# Fitting a nanobody to a helical face of a Strongyloidea CARD protein

This site asks a binder to cover hydrophobic side chains that lie right beside charged ones. Burying leucine and valine is generally favorable, but taking water away from aspartate, glutamate or lysine has a cost. The target is a CARD domain-containing protein from Strongyloidea, and the binder is a nanobody.

Target sequence: MMRLERRQLLDRNLIDLSREMDVDNVLLYLQSKGIFPDLVVDKVLVSEVKSSGSATAQRVAIVRAVKSRGDKAYDALFRALLYARQSHLAELLRPLLDESVLQTM

Starting nanobody: EVQLVESGGGLVQAGGSLRLFCAASGFTFRYSIMAWLRQAPGKRREWVALITRRGYTEYAKSVKDRFTISRDNAKNTVSLQMNSLKPEDTAIYFCAKVYLGPGGSRRSWGQGTQVTVSS

Computed backbone of the complex, before any changes:
Amino acid sequence: MMRLERRQLLDRNLIDLSREMDVDNVLLYLQSKGIFPDLVVDKVLVSEVKSSGSATAQRVAIVRAVKSRGDKAYDALFRALLYARQSHLAELLRPLLDESVLQTM
Amino acid sequence: EVQLVESGGGLVQAGGSLRLFCAASGFTFRYSIMAWLRQAPGKRREWVALITRRGYTEYAKSVKDRFTISRDNAKNTVSLQMNSLKPEDTAIYFCAKVYLGPGGSRRSWGQGTQVTVSS
Repeated sequence: MMRLERRQLLDRNLIDLSREMDVDNVLLYLQSKGIFPDLVVDKVLVSEVKSSGSATAQRVAIVRAVKSRGDKAYDALFRALLYARQSHLAELLRPLLDESVLQTM
Repeated sequence: EVQLVESGGGLVQAGGSLRLFCAASGFTFRYSIMAWLRQAPGKRREWVALITRRGYTEYAKSVKDRFTISRDNAKNTVSLQMNSLKPEDTAIYFCAKVYLGPGGSRRSWGQGTQVTVSS
């Protein structure tokens, strides 16, 4: 489980993340890095079907899944947002990044 | 080109059964989540049933225990067995796919097949 302060930061920024996140590129990145197995990716894709095509529902599902996959997923979400060229969203996560992630940037 | 062709609709009495079929082409079927949606006159299109790549199924509450979704990866088909039909099930039924690939996730559906349940 992800540590509490990271989960709380994601919750505080959920509105911005749910409005703007590039679902497809973030999902592709998290799958390619082994953060999201196929079952998790399918669960996110299913949320769109059940919500009549709402991208907001997919974005909320991604944040929820990241919170459930530990602290490694927090750092991976930051990198996924950079991969998707959404640095303004990535910056929301910067205060609680692992120092090692900051050094490799 | 992605093509989804629904068939099997028709007129049936309340309490009756129908089986819908969807023939799929133009994409790698076994890597897709497949779904059935429906749209009644004057209403929004709503989700009915889905089946994942691994065969897990989910159903809307209104059709659970009456409808069964299945897929045949060898024939690139998905079907919907509809039992104990009610007038409220009257709608155009659409086969849909959801696929995540290099161009991102894509949702497509066909032209639909009409199901009419008379009382």

The structures are predictions, and each verdict on binding is computed from them rather than measured. Numbering is sequential along each chain, with no antibody scheme. Every step edits the best design so far, called the reference, and is compared with it.

## CDR1 and the neighboring loops

Step 1 combines I33K in CDR1 with Y56F in CDR2. I33 rests against target D42 and L45, while Y56 has no consistent partner. The variant ranks far lower, and no reliable complex emerges. Lysine may be a poor neighbor for target L45, but the edits are not tested separately.

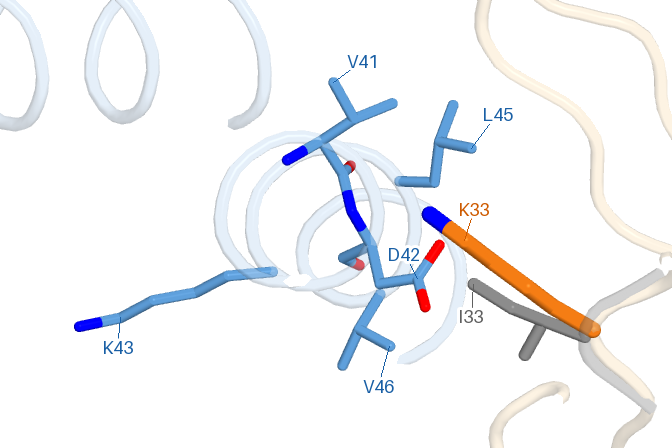
I33K is overlaid on the earlier pose near target D42, L45 and V46, with the old side chain gray, the new one orange and target residues blue. These views use one predicted model apiece and draw its polar contacts as dashes; some don't hold up in repeat predictions, and the text doesn't count them.

Step 2 makes G104R at a CDR3 glycine with no persistent target contact. Computed binding is about unchanged, so the reference stays. The arginine only grazes target D24, with no salt bridge to exploit their opposite charges.

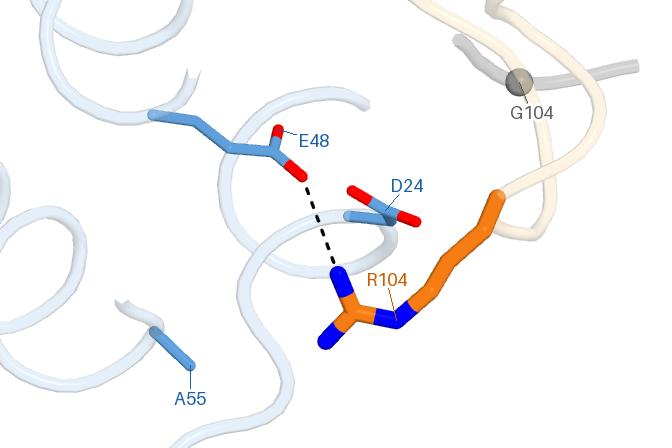
G104R is shown near target D24, E48 and A55, with the old binder overlaid on the new pose.

In step 3, A35K replaces a CDR1 alanine that just reaches target V49. Predicted affinity decreases sharply. The binder can no longer be placed with confidence, possibly because a long, charged side chain does not fit beside that valine.

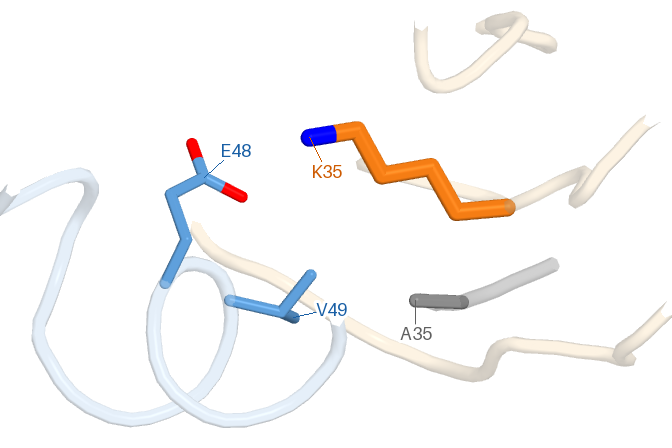
A35K is shown with target E48 and V49.

## CDR3 around target L45 and E48

Step 4 makes S105I in CDR3, where serine lightly brushes target D24. This design ranks far higher and becomes the reference. I105 lies against target L27, L45 and E48, and its backbone hydrogen-bonds to target D24. Binder L100 also gains target Q31 and V41, and framework W47 gains a hydrogen bond to the backbone of target K50. Isoleucine probably covers a hydrophobic patch that serine leaves open.

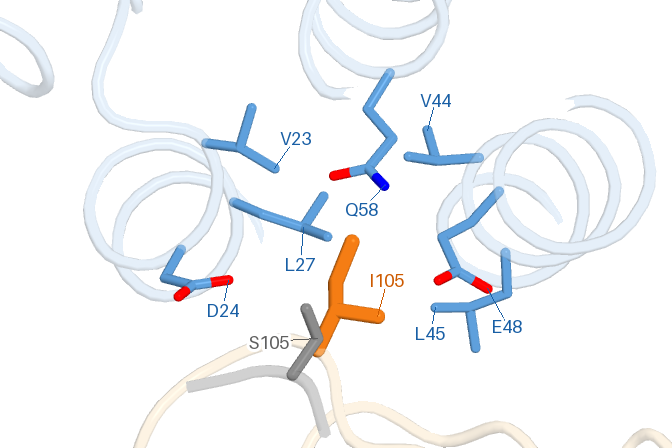
S105I is shown among target D24, L27, L45 and E48.

Step 5, V98T, alters a CDR3 valine that sits on target L45 and V49. Predicted affinity holds about level, and the edit is not kept. Threonine retains both contacts, presumably through its similar shape, although binder W47 loses target V49.

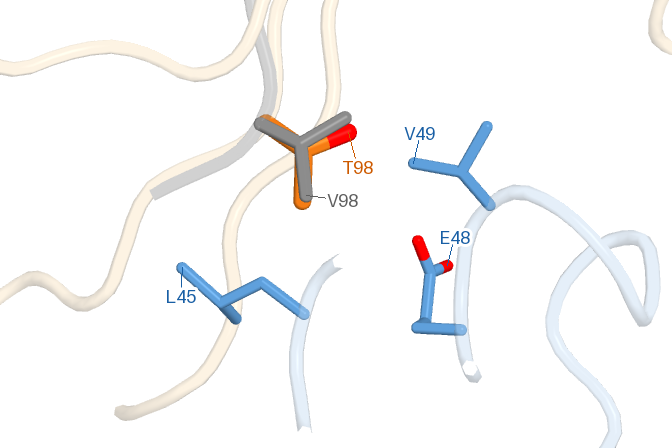
V98T is shown beside target L45, E48 and V49.

Step 6 tries I105T, replacing the isoleucine that meets target D24, L27, L45 and E48. Computed binding goes down steeply. Threonine keeps target L45 and E48 and hydrogen-bonds to target Q58, but loses the other partners. Binder L100 also trades target L28 and Q31 for L45. The new hydrogen bond apparently cannot make up for the smaller nonpolar surface.

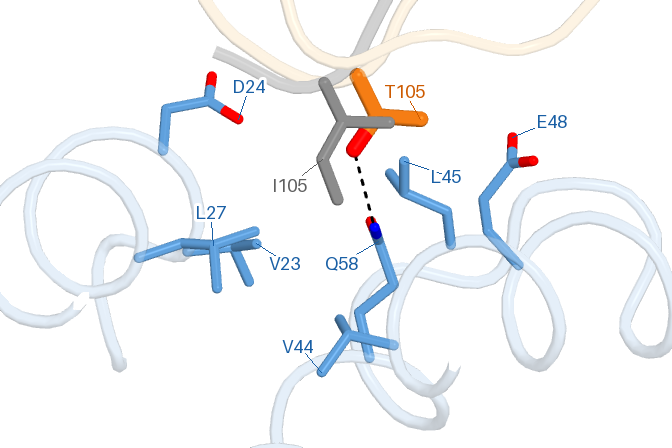
I105T is shown with target D24, L27, L45, E48 and Q58.

## Salt bridges to target E48 and K50

Step 7 is R107K, at a CDR3 arginine paired with target E48. The variant ranks about the same, and arginine stays. Lysine preserves the salt bridge, which suggests that either cation serves, while binder W47 loses its hydrogen bond.

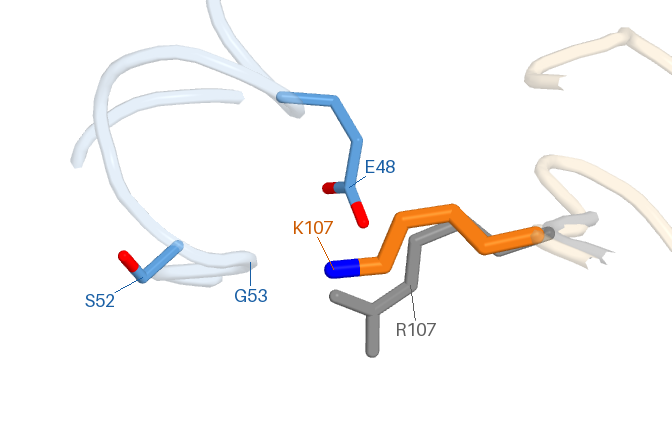
R107K is shown near target E48, S52 and G53.

Step 8, E58D, shortens the CDR2 acid that lies against target K50 and forms a salt bridge with it. Predicted affinity increases, and D58 is carried forward. Both interactions persist, binder I33 gains target V46, and binder W47 loses its hydrogen bond. A small change in seating may be responsible, but the contacts give no clear explanation.

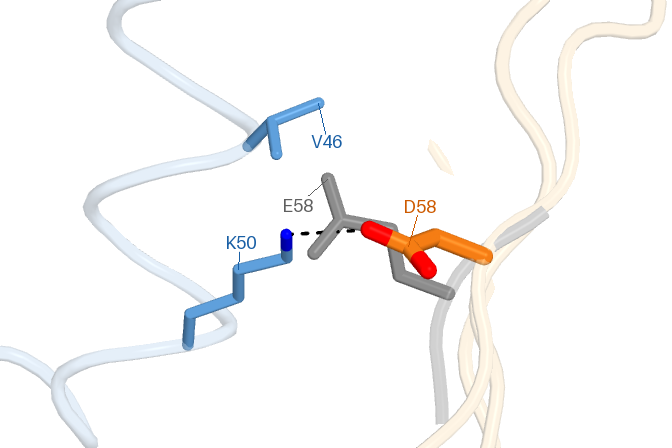
E58D is shown with target V46 and K50.

## The CDR3 tip near target L28

Step 9 introduces P102E where proline skims target L28. Computed binding hardly moves, leaving the reference in place. Glutamate makes the same marginal contact and probably remains mostly in water.

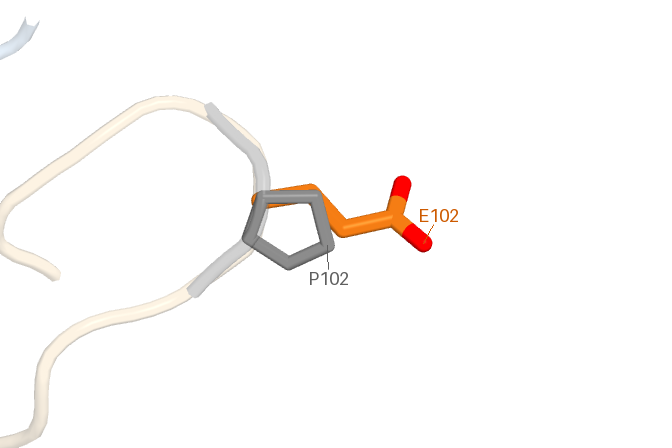
P102E is shown with no target residue close enough to draw.

Step 10 pairs L100Y with P102F. L100 nestles among target L27, L28, Q31 and V41, while P102 is at the fringe of target L28. The pair ranks far lower. Tyrosine keeps target V41 and hydrogen-bonds to Q31 but loses both leucines, and F102 finds no lasting partner. Binder I105 loses its backbone hydrogen bond, and I33 loses target V46. A poorly fitting tyrosine is the likelier cause, though F102 may contribute.

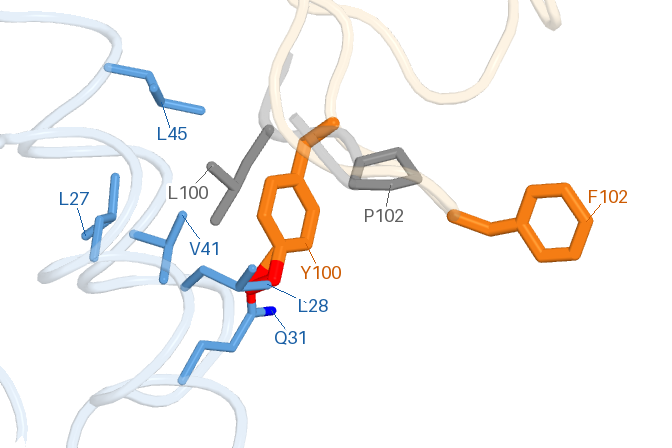
L100Y and P102F are shown with target L27, L28, Q31 and V41.

Step 11 brings Y99W and G103R into CDR3. Y99 has only a glancing contact with target L45, as G103 does with target D24 and L28. Computed binding goes up, and both edits enter the reference. The new residues touch those partners just as lightly, and binder I33 loses target V46. The contacts do not explain the gain, and neither edit can be credited alone.

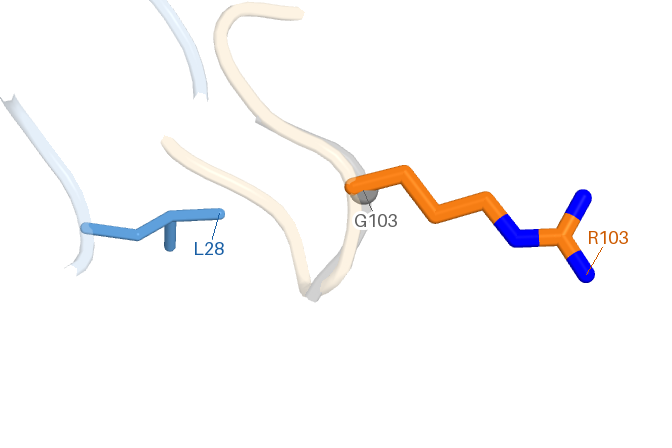
G103R is shown beside target L28.

## CDR2 and CDR3 across the site

Step 12, D58E, restores glutamate at the salt bridge to target K50. Predicted affinity is essentially unchanged, so D58 remains. Glutamate keeps the bridge and leans on the lysine, while binder V98 gains target E48. Aspartate's earlier advantage may therefore depend on the surrounding sequence.

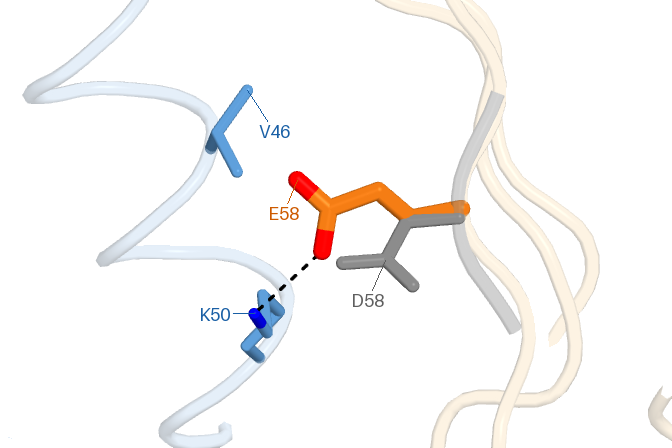
D58E is shown with target V46 and K50.

Step 13 combines R53N and G104A. In CDR2, R53 forms salt bridges with target D38 and D42, while G104 brushes target D24 and L28. Computed binding goes down by a wide margin. N53 has no stable contact, and A104 presses on target D24. Binder R30 and Y31 pick up target D38, and Y31 also meets target Q31. Meanwhile binder I33, R54 and V98 lose target D42, L39 and L45, respectively. Either edit could be responsible.

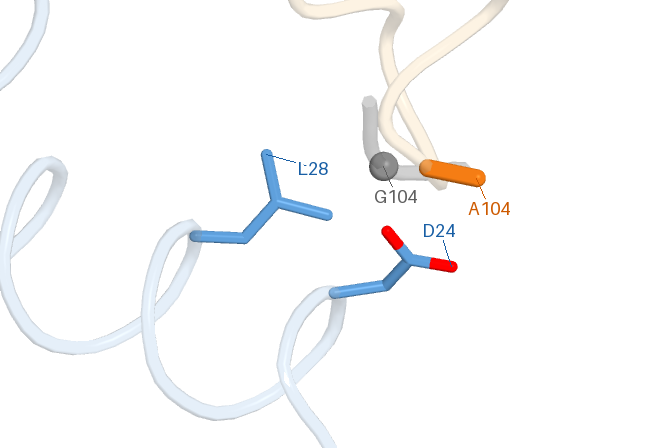
G104A is shown near target D24 and L28.

Step 14 makes T52W and L100F. T52 in CDR2 just reaches target V46, and L100 occupies the patch of target L27, L28, Q31 and V41. The result ranks far lower, with no dependable binding geometry. One or both aromatic rings may be too bulky.

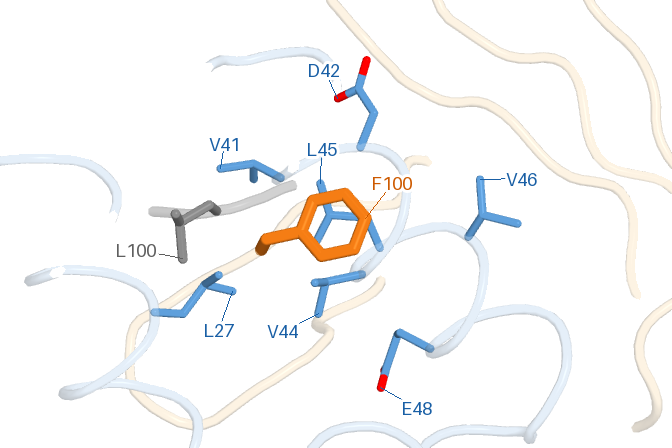
L100F is overlaid on the earlier pose near target L27, V41 and L45.

Step 15 joins R53F, at the arginine bridging target D38 and D42, with P102K, at the edge of target L28. It ranks about level with the reference and is not adopted. F53 loses the bridges, and K102 stays peripheral. Binder R30 and Y31 again take up target D38, while I33, R54 and L100 lose target D42, L39 and V41, respectively. R53's bridges thus look replaceable, which casts some suspicion on G104A in step 13.

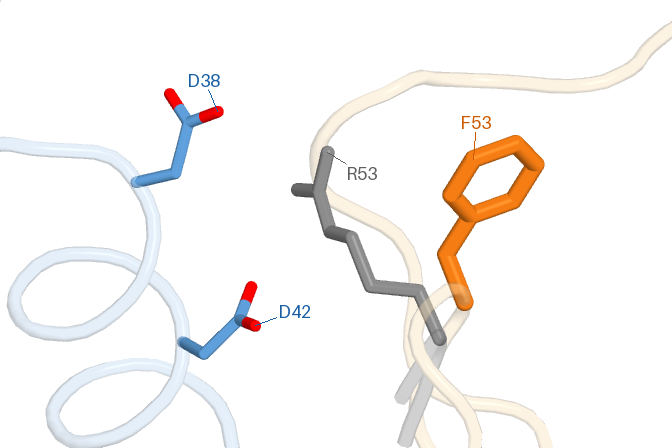
R53F is shown with target D38 and D42.

Step 16 makes G104K alone, at the glycine skirting target D24 and L28. Predicted affinity decreases greatly. Lysine lies against target D24 without a salt bridge, binder L100 loses target L28, and binder R54 loses target L39. A side chain here may push the loop out of position. Since arginine is tolerated in step 2, any such restriction seems to arise with later edits, perhaps S105I.

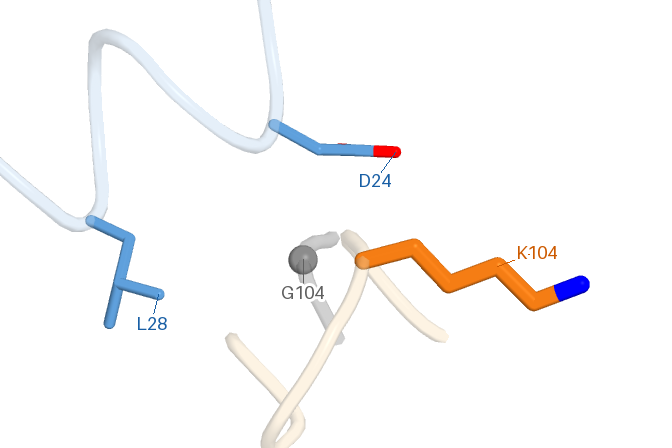
G104K is shown beside target D24 and L28.

Step 17 combines R54M and L100N. R54 in CDR2 rests on target L39, and L100 contacts target L27, L28, Q31 and V41. Computed binding goes down heavily. M54 has no regular partner, while N100 keeps target L27 and hydrogen-bonds to Q31 but gives up L28 and V41. Lost hydrophobic cover is a plausible cause, although the two edits cannot be separated.

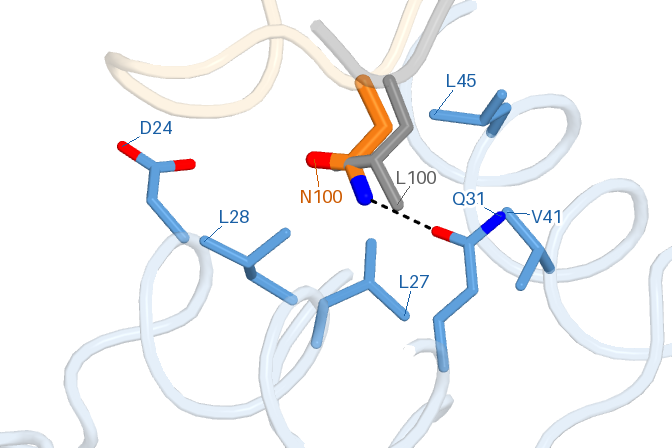
L100N is shown among target L27, L28, Q31 and V41.

## The whole interface

The best design is the reference from step 11, carrying E58D, Y99W, G103R and S105I. It ranks far higher than the start, and its interface is predicted with confidence.

Final nanobody: EVQLVESGGGLVQAGGSLRLFCAASGFTFRYSIMAWLRQAPGKRREWVALITRRGYTDYAKSVKDRFTISRDNAKNTVSLQMNSLKPEDTAIYFCAKVWLGPRGIRRSWGQGTQVTVSS

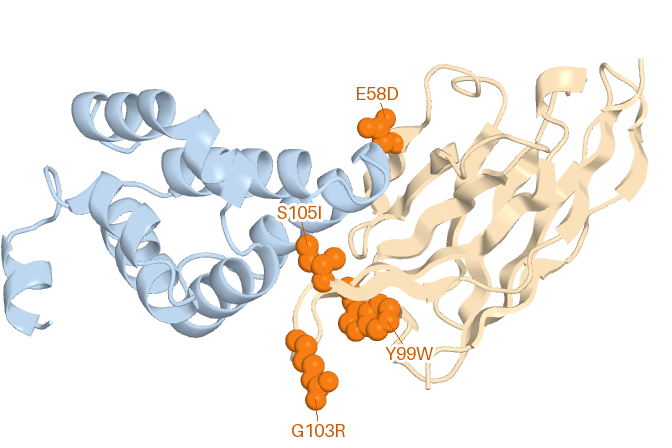
The final complex is shown with the target pale blue, the binder pale orange and side chains that differ from the start as orange spheres.

The predictions favor aliphatic CDR3 side chains on the target's hydrophobic patch. The clearest case is binder I105, against target L27 and L45, where serine and threonine rank far lower. Leucine also appears preferred at binder position 100, though every replacement comes with a second edit. Binder I33, W47, L50 and V98 extend the contact across target L45, V46 and V49, and threonine is tolerated at 98.

Around that core, the models keep an acid at binder position 58 for target K50 and a cation at 107 for target E48. Binder R53 pairs with target D38 and D42, but one variant loses those bridges at no evident cost.

The predictions argue against lysine at binder position 35 and for keeping glycine at 104 in the final loop. Paired edits also suggest caution with lysine at 33, tryptophan at 52, and aromatic or polar residues at 100. At both 100 and 105, variants that trade hydrophobic contact for a new hydrogen bond have much lower predicted affinity.